Designing an antibody Fv against an ABM domain-containing protein

This site poses a problem of mixed chemistry. The target, an ABM domain-containing protein from the Terrabacteria group, presents greasy side chains beside charged and polar ones, and a binder must cover the first kind without stranding the second. Every effect below comes from comparing how modelled interfaces are rated, so structures and outcomes alike are computed, not measured.

Target: MQNGLTVELVTFKLNEGADEAAFLQAADAVMADTRQLPGYVRRELLKGDDGQWIDVVHWRSRADALAAAELFNTLPSAQAFGSFLDFTSLTMLHPVQALVWDN

Starting design: VH: EVQLVESGGGLVQPGGSLRLSCAASGFTLFAYQMNWVRQAPGKGLEWVGFINSKLFNYTTEYSTSVKGRFTISRDNSKNTLYLQMNSLRAEDTAVYYCARILLSFEIDFWGQGTLVTVSS VL: DIQMTQSPSSLSASVGDRVTITCRASSSIYQVHWYQQKPGKAPKLLIYDTSNLQSGVPSRFSGSGSGTDYTLTISSLQPEDFATYYCQQGTNFGTTFGQGTKLEIK

Computed backbone of the complex, before any changes:
Amino acid sequence: MQNGLTVELVTFKLNEGADEAAFLQAADAVMADTRQLPGYVRRELLKGDDGQWIDVVHWRSRADALAAAELFNTLPSAQAFGSFLDFTSLTMLHPVQALVWDN
Amino acid sequence: EVQLVESGGGLVQPGGSLRLSCAASGFTLFAYQMNWVRQAPGKGLEWVGFINSKLFNYTTEYSTSVKGRFTISRDNSKNTLYLQMNSLRAEDTAVYYCARILLSFEIDFWGQGTLVTVSS
Amino acid sequence: DIQMTQSPSSLSASVGDRVTITCRASSSIYQVHWYQQKPGKAPKLLIYDTSNLQSGVPSRFSGSGSGTDYTLTISSLQPEDFATYYCQQGTNFGTTFGQGTKLEIK
């Protein structure tokens, strides 16, 4: 009846010339707001190869992820975070956990 | 409770202009990417363009068939989306839908559509 | 631009039949969405992210696929299922629809 967590998976590069330290400060600032959102479970911001970043957010449900996405549009912290992103490089998926292995 | 209502369709001559409106209720328009999709009589669905949410600075994209002639805009105080259509051609004749886009670019709500007829 | 090609363009089937509609992308994509449109009505979302049923959609509808090849299946056709079906994909650069598949019930 209930599904596993909804995983928000966003990949992107930063705008050319972006200050990585400033980007990380903006990412940290949005965390304070994100952790208070209904259904938030966990977030990881990953630095990959070739300037790729991966933002992974676990939500209790797809409905919670959708509600959060709407609220981000009213959050100055989220807009500041988004200003670093090269939108043309952005991909976004919302898969649901099918199986989970812990330790 | 989510509703999208298009208006402003009608008969217009080639080369003319028309502005369509899409009144949104039950949700905050600026928080979503919004699309215009059209359907010529008896034909399939054709994407026209989108305007992004506030988070992505309201950027716009257009299909090549309308780029340079059509402009998507919004009035957030009226929760209303617009499609300005200029230099209209016969092939622009269609029912025009506004559409709300969700997290994976799926359209979860469509308006009822408004008919635009471009004819001499 | 990615092109989405549906097959068949039209088909006739009987109540209770299993119906499969396919959608092929011109290059690899992440997922497709499926819509049902009845005459004179706006389209309605059936399946999002390839295989997830939209709320209120009967469980006889299902979707599958990956890469370039995707399918919509109706496991036991009902009279209310005659309609035109569209596949769709979207990106931050725009949206593409398949040309549609008209399903007529014998």

Numbering runs sequentially along each chain. Each round alters the working design, meaning the best so far.

1. The way I see it, heavy-chain A31→N and L55→Y with light-chain F93→Q are a large predicted loss for binding. Heavy-chain A31 (CDR-H1) and L55 (CDR-H2) hydrogen-bond through their backbones to the target's N73, while light-chain F93 (CDR-L3) rests on its T88. Bulkier residues may crowd N73, but the variant has no reliable pose to check.

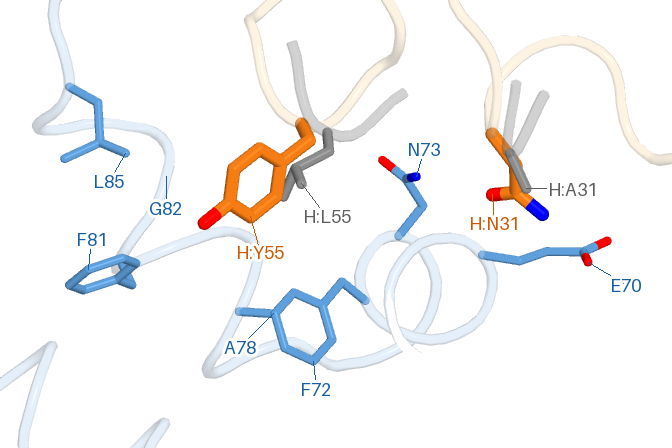
Heavy-chain L55→Y and A31→N near the target's E70, N73 and A78, with old side chains gray, new ones orange and target residues blue. Throughout, dashed lines are the polar contacts of just the one model drawn; the description keeps to bonds found in a majority of the models.

2. Taken together, heavy-chain L55→W, L102→E and L103→H appear to disfavor predicted binding strongly. The two CDR-H3 leucines cover the target's helical L66, and heavy-chain L103 also reaches its A65 and H94. Polar replacements plausibly suit this greasy patch poorly, though no dependable pose emerges.

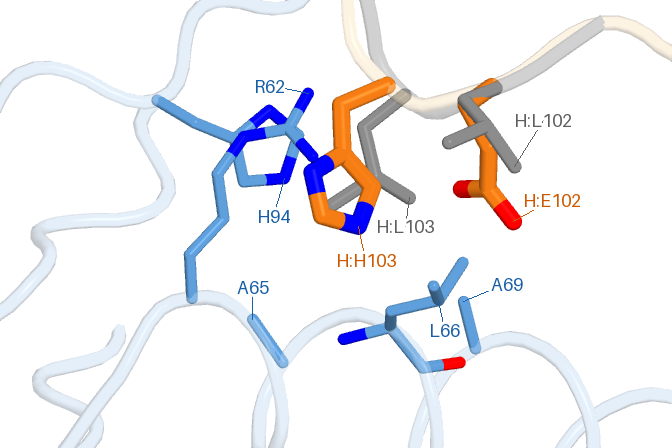
Heavy-chain L103→H and L102→E, laid onto the earlier pose, near the target's A65, L66 and H94.

3. Judged against the working design, the heavy-chain N57→R and S104→N variant has a firmer predicted hold. Position 57 in CDR-H2 had no steady partner, and arginine now lies against the target's F87. Serine 104 only grazed the target's R62 and H94, whereas asparagine hydrogen-bonds to H94. Extra reach may help at either position, and both swaps carry forward.

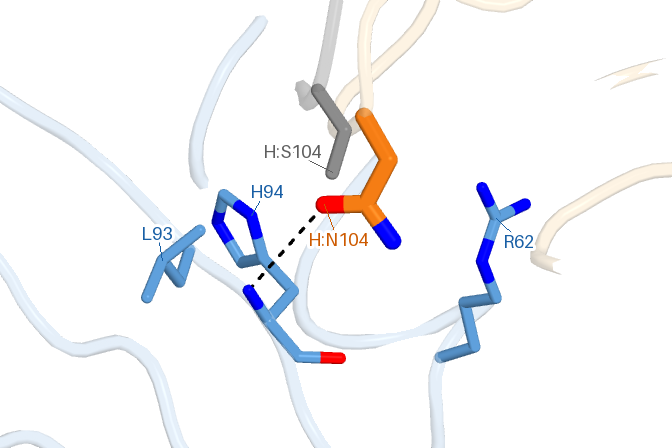
Heavy-chain S104→N beside the target's R62, L93 and H94.

4. Given heavy-chain F30→Y and L103→R with light-chain D49→Y, the binder is expected to bind far worse. Heavy-chain F30 sat on the target's N73 and T74, and light-chain D49 (CDR-L2) formed a salt bridge with its R62. Removing that acid while adding a positive charge nearby looks unfavorable, but there is no trustworthy pose to confirm it.

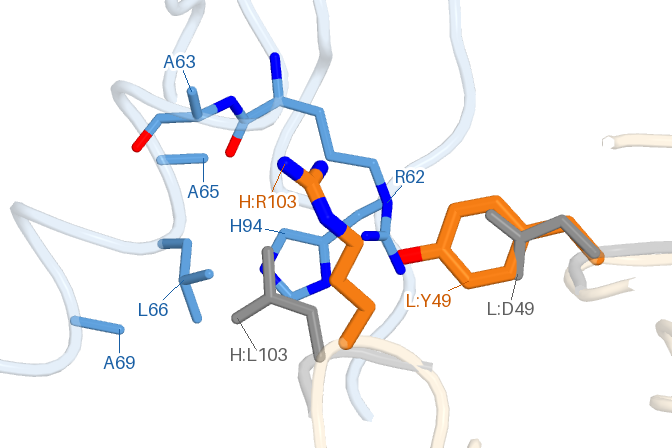
Heavy-chain L103→R and light-chain D49→Y, laid onto the earlier pose, near the target's R62, L66 and H94.

5. With heavy-chain Y32→S and light-chain Y30→V and Y48→Q, predicted binding is diminished. Heavy-chain Y32 lay against the target's E70 and hydrogen-bonded to it, and serine does neither. The light-chain replacements still touch the target's L93 and R62, respectively. However, the pose shifts and heavy-chain F30 leaves the target's N73 and T74, suggesting that the tyrosines help seat the binder.

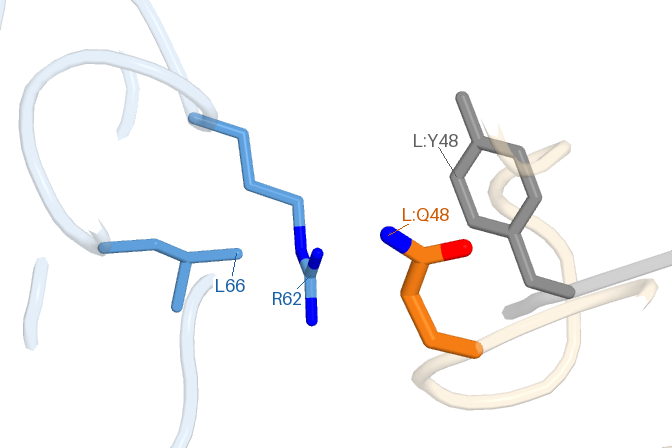
Light-chain Y48→Q beside the target's R62 and L66.

6. As I read it, light-chain Y30→F, F93→R and T95→F are a predicted gain for binding. F30 (CDR-L1) stays on the target's L93, R93 trades packing on the target's T88 for a hydrogen bond to its backbone, and F95 finds no steady partner. Heavy-chain L103 gains a backbone hydrogen bond to the target's H94. These bonds may outweigh the loss of light-chain D49's salt bridge. All three swaps stay.

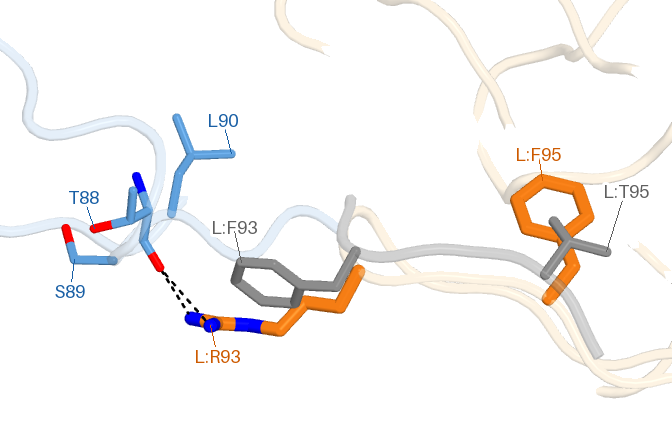
Light-chain F93→R and T95→F near the target's T88, S89 and L90.

7. As a set, heavy-chain Y32→M, S53→K and R57→M appear to disfavor modelled binding sharply. M32 and K53 still touch the target's E70 and N73, respectively, but lose the hydrogen bonds their predecessors made, and M57 leaves the target's F87. Mere contact seems a poor substitute for a well-placed hydroxyl.

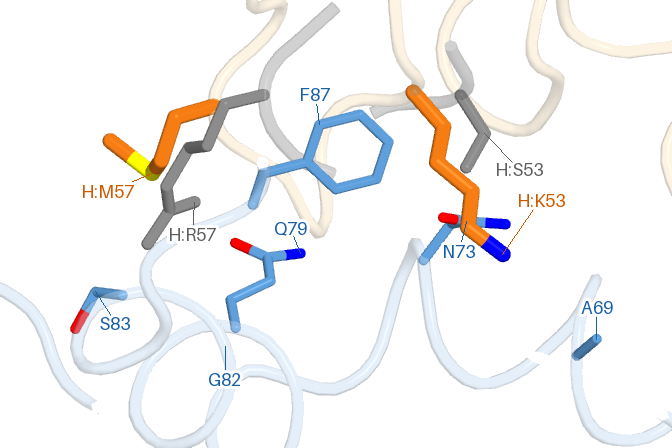
Heavy-chain R57→M and S53→K near the target's N73, G82 and F87.

8. Against the working design, the variant with heavy-chain A31→L and light-chain F30→W has a looser predicted hold. Leucine keeps alanine's contacts, and tryptophan adds the target's P95 to L93. Yet heavy-chain F30 loses the target's N73, and heavy-chain L102 loses its L66. The added bulk may nudge these neighbors off their partners.

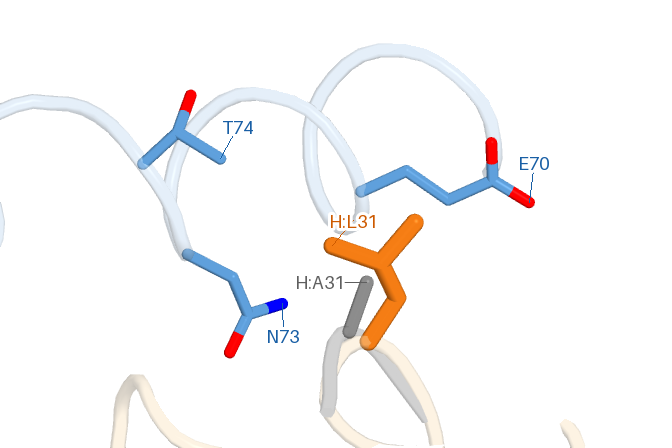
Heavy-chain A31→L beside the target's E70, N73 and T74.

9. If the binder is given heavy-chain Y32→A and F56→L with light-chain Y48→R, it is predicted to bind worse. Alanine abandons the target's E70. Heavy-chain F56 spanned the target's F87, L90 and M92, but leucine reaches only F87. At light-chain framework position 48, arginine puts a like charge beside the target's R62. Any of these could contribute.

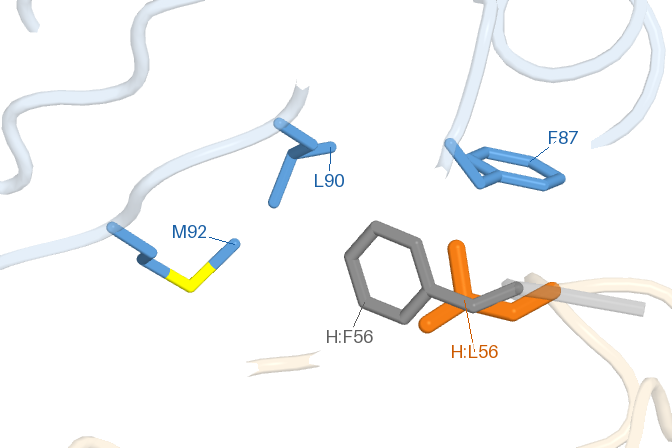
Heavy-chain F56→L near the target's F87, L90 and M92.

10. With heavy-chain F30→S and R57→N plus light-chain D49→E, computed binding is greatly diminished. S30 loses the target's N73 and T74, and N57 loses its F87. Light-chain E49 gains hydrogen bonds to the target's H94, but heavy-chain K54 loses its backbone bond to the target's N73. The new bonds apparently cannot repay what is surrendered.

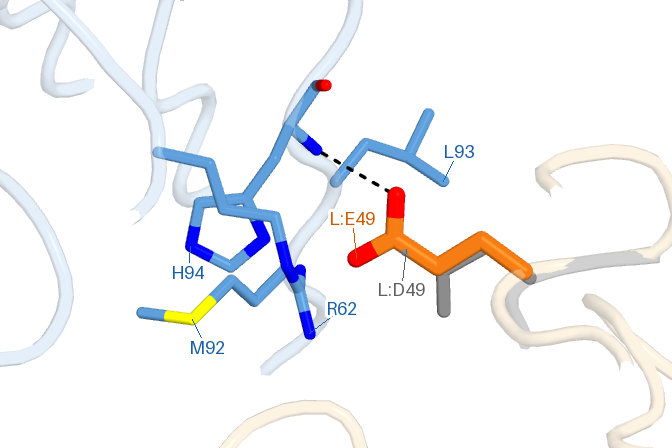
Light-chain D49→E near the target's R62, L93 and H94, with the old binder laid onto the new pose.

11. To my eye, heavy-chain N104→S with light-chain R93→K is a predicted loss for binding. Serine gives up the hydrogen bond to the backbone of the target's H94, and lysine gives up the one to the backbone of its T88. Light-chain D49 regains its salt bridge, but these similar-looking replacements seem to lack the reach or geometry to bond to the target's main chain.

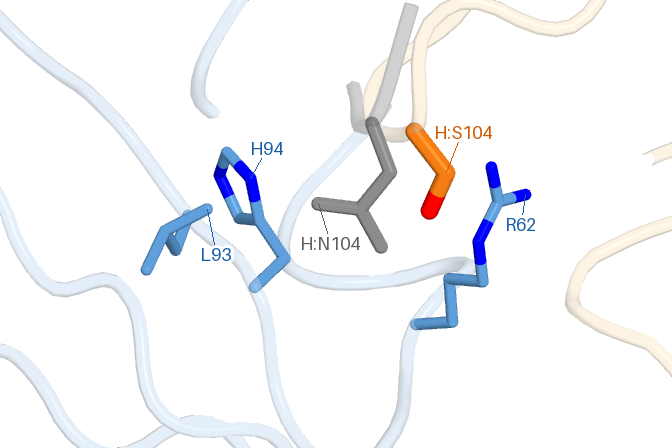
Heavy-chain N104→S beside the target's R62, L93 and H94.

12. Taken together, heavy-chain R57→N and L103→M with light-chain R93→L appear to disfavor predicted binding. N57 exchanges the target's F87 for a hydrogen bond to its Q79. M103 lies on the target's L90 and M92 instead of A65, L66 and H94, and light-chain L93 has no steady partner. The interface seems to rearrange at the expense of its anchors.

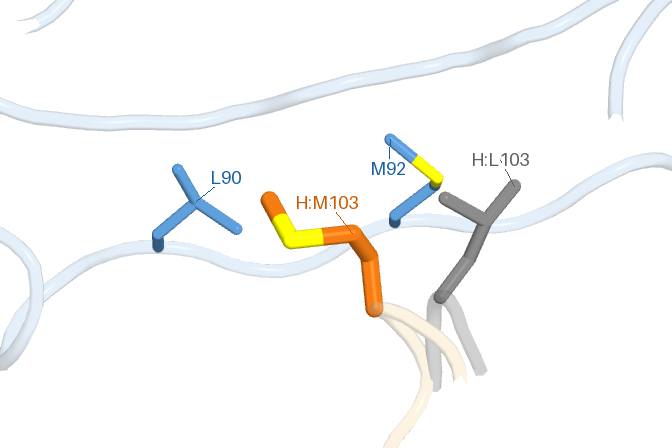
Heavy-chain L103→M near the target's L90 and M92, with the old binder laid onto the new pose.

13. Compared with the working design, the heavy-chain S53→D, L55→F and L102→P variant has a looser modelled hold. F55 spreads onto the target's F81 and G82, and P102 keeps its L66. But D53 loses serine's hydrogen bond to the target's N73, and heavy-chain L103 loses its bond to the target's H94. Broader packing apparently does not compensate.

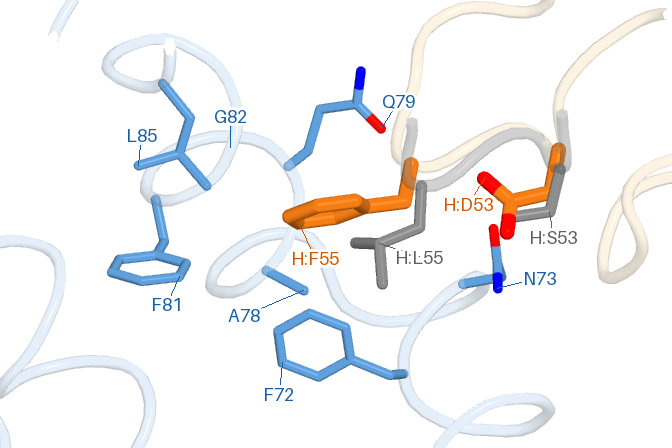
Heavy-chain L55→F and S53→D near the target's F72, N73, F81 and G82.

14. Given heavy-chain Y32→S and L103→I with light-chain Y48→V, the binder is expected to bind much worse. Isoleucine retains leucine's contacts, so suspicion falls more on the lost tyrosines. S32 lets go of the target's E70, and V48 only brushes its R62.

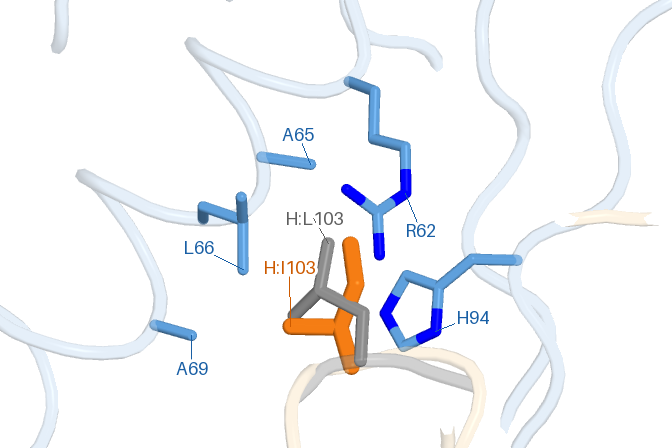
Heavy-chain L103→I among the target's R62, A65, L66 and H94.

15. With heavy-chain S53→N and N104→S plus light-chain G94→Q, predicted binding is diminished. N53 touches the target's N73 without hydrogen-bonding, and both heavy-chain positions 103 and 104 lose their bonds to the target's H94. Light-chain position 94 has no steady partner either way, so the missing bonds are the likelier cause.

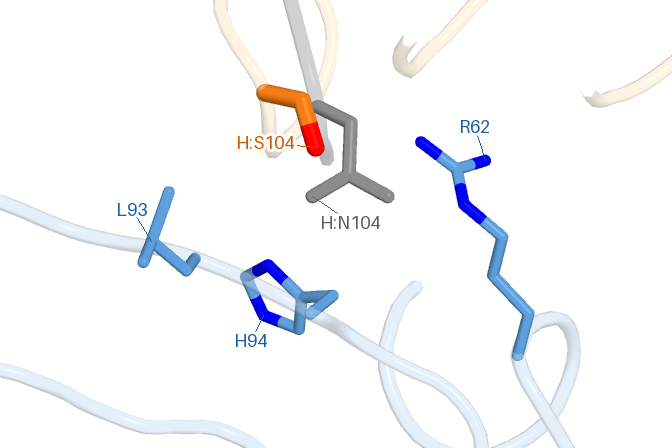
Heavy-chain N104→S near the target's R62, L93 and H94.

16. The way I see it, heavy-chain R57→H, N104→K and E106→D are a large predicted loss for binding. The original residues engaged the target's F87, H94 and R62, respectively. Aspartate may be too short for glutamate's salt bridge, and lysine may repel the target's R62, but without a credible pose this is conjecture.

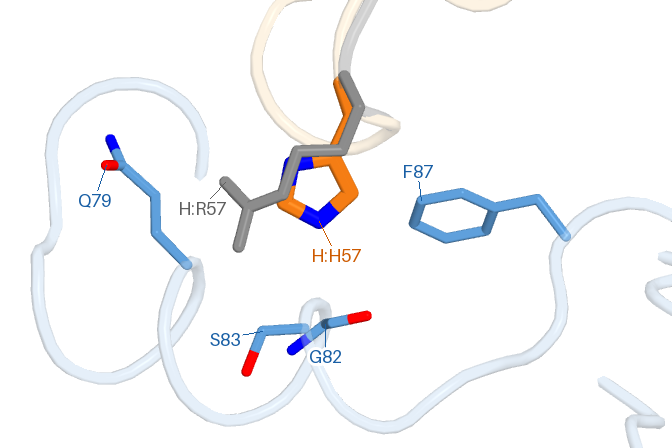
Heavy-chain R57→H, laid onto the earlier pose, near the target's Q79, G82 and F87.

17. In combination, heavy-chain Y32→F, L103→Q and N104→I appear to disfavor computed binding strongly. F32 touches the target's E70 but has no hydroxyl to offer. Q103 hydrogen-bonds to the target's H94, while I104 merely packs against H94 and M92. Heavy-chain S53 and K54 also lose their bonds to the target's N73, so the damage seems to spread beyond the swapped positions.

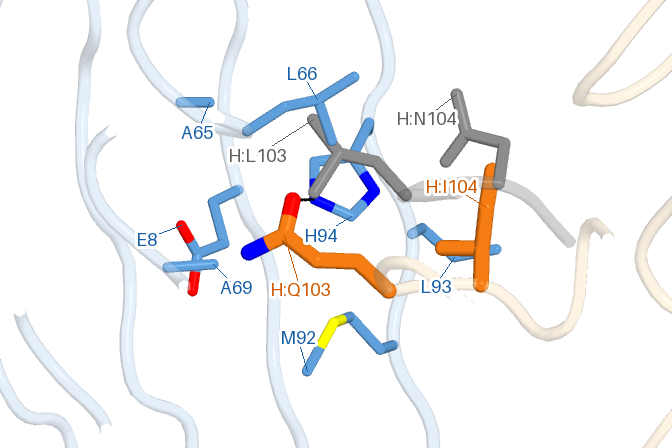
Heavy-chain L103→Q and N104→I near the target's L66, M92 and H94.

18. Judged against the working design, the variant with heavy-chain L29→F and light-chain Q31→V and N92→F has a firmer predicted hold. F92 gives up a hydrogen bond to the backbone of the target's L90 but covers both L90 and M92, greasy partners suited to a ring. Heavy-chain F29 and light-chain V31 make no steady contact and may act indirectly. Light-chain F30 extends onto the target's H94 and P95, and light-chain D49 regains its salt bridge. All three swaps stay.

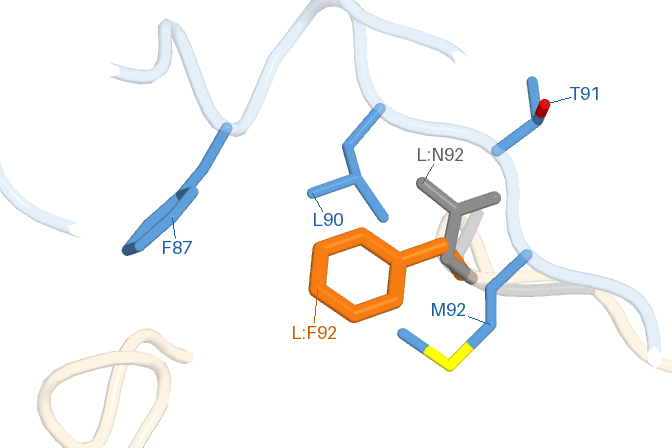
Light-chain N92→F near the target's F87, L90 and M92.

This design is the overall best, predicted to bind far better than the start, with a confidently modelled interface. It carries heavy-chain L29→F, N57→R and S104→N, and light-chain Y30→F, Q31→V, N92→F, F93→R and T95→F.

Final design: VH: EVQLVESGGGLVQPGGSLRLSCAASGFTFFAYQMNWVRQAPGKGLEWVGFINSKLFRYTTEYSTSVKGRFTISRDNSKNTLYLQMNSLRAEDTAVYYCARILLNFEIDFWGQGTLVTVSS VL: DIQMTQSPSSLSASVGDRVTITCRASSSIFVVHWYQQKPGKAPKLLIYDTSNLQSGVPSRFSGSGSGTDYTLTISSLQPEDFATYYCQQGTFRGFTFGQGTKLEIK

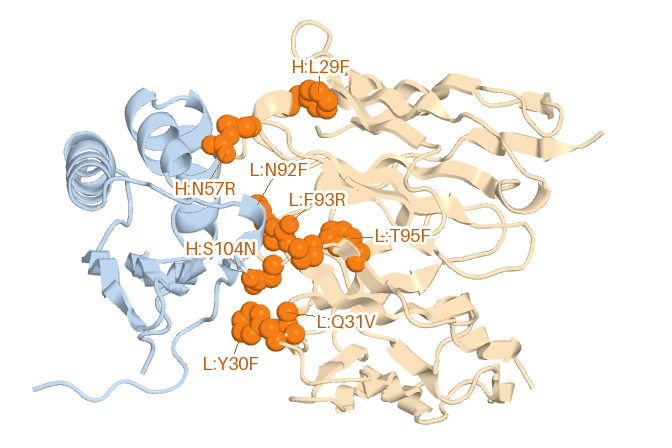
The whole final complex, with the target pale blue, the binder pale orange and side chains that differ from the start as orange spheres.

No swap is tested alone, so this target's preferences are inferred from groups. Along its helices, the predictions favor hydroxyls at heavy-chain Y32 and S53 for the target's E70 and N73, supported by heavy-chain F30, a small A31, L55 and the K54 backbone. They favor heavy-chain L102 and L103 over the target's L66, with heavy-chain E106 and light-chain D49 and Y48 around its R62.

Across the target's stretch from F87 to P95, the predictions favor aromatic rings at heavy-chain 56 and light-chain 30 and 92, with heavy-chain R57 against F87. They also favor side chains that bond to the target's backbone, namely heavy-chain N104 and light-chain R93. They argue against positive charge beside the target's R62, polar replacements for the CDR-H3 leucines, extra bulk around its N73, and giving up the hydrogen bonds to its E70, N73 and H94.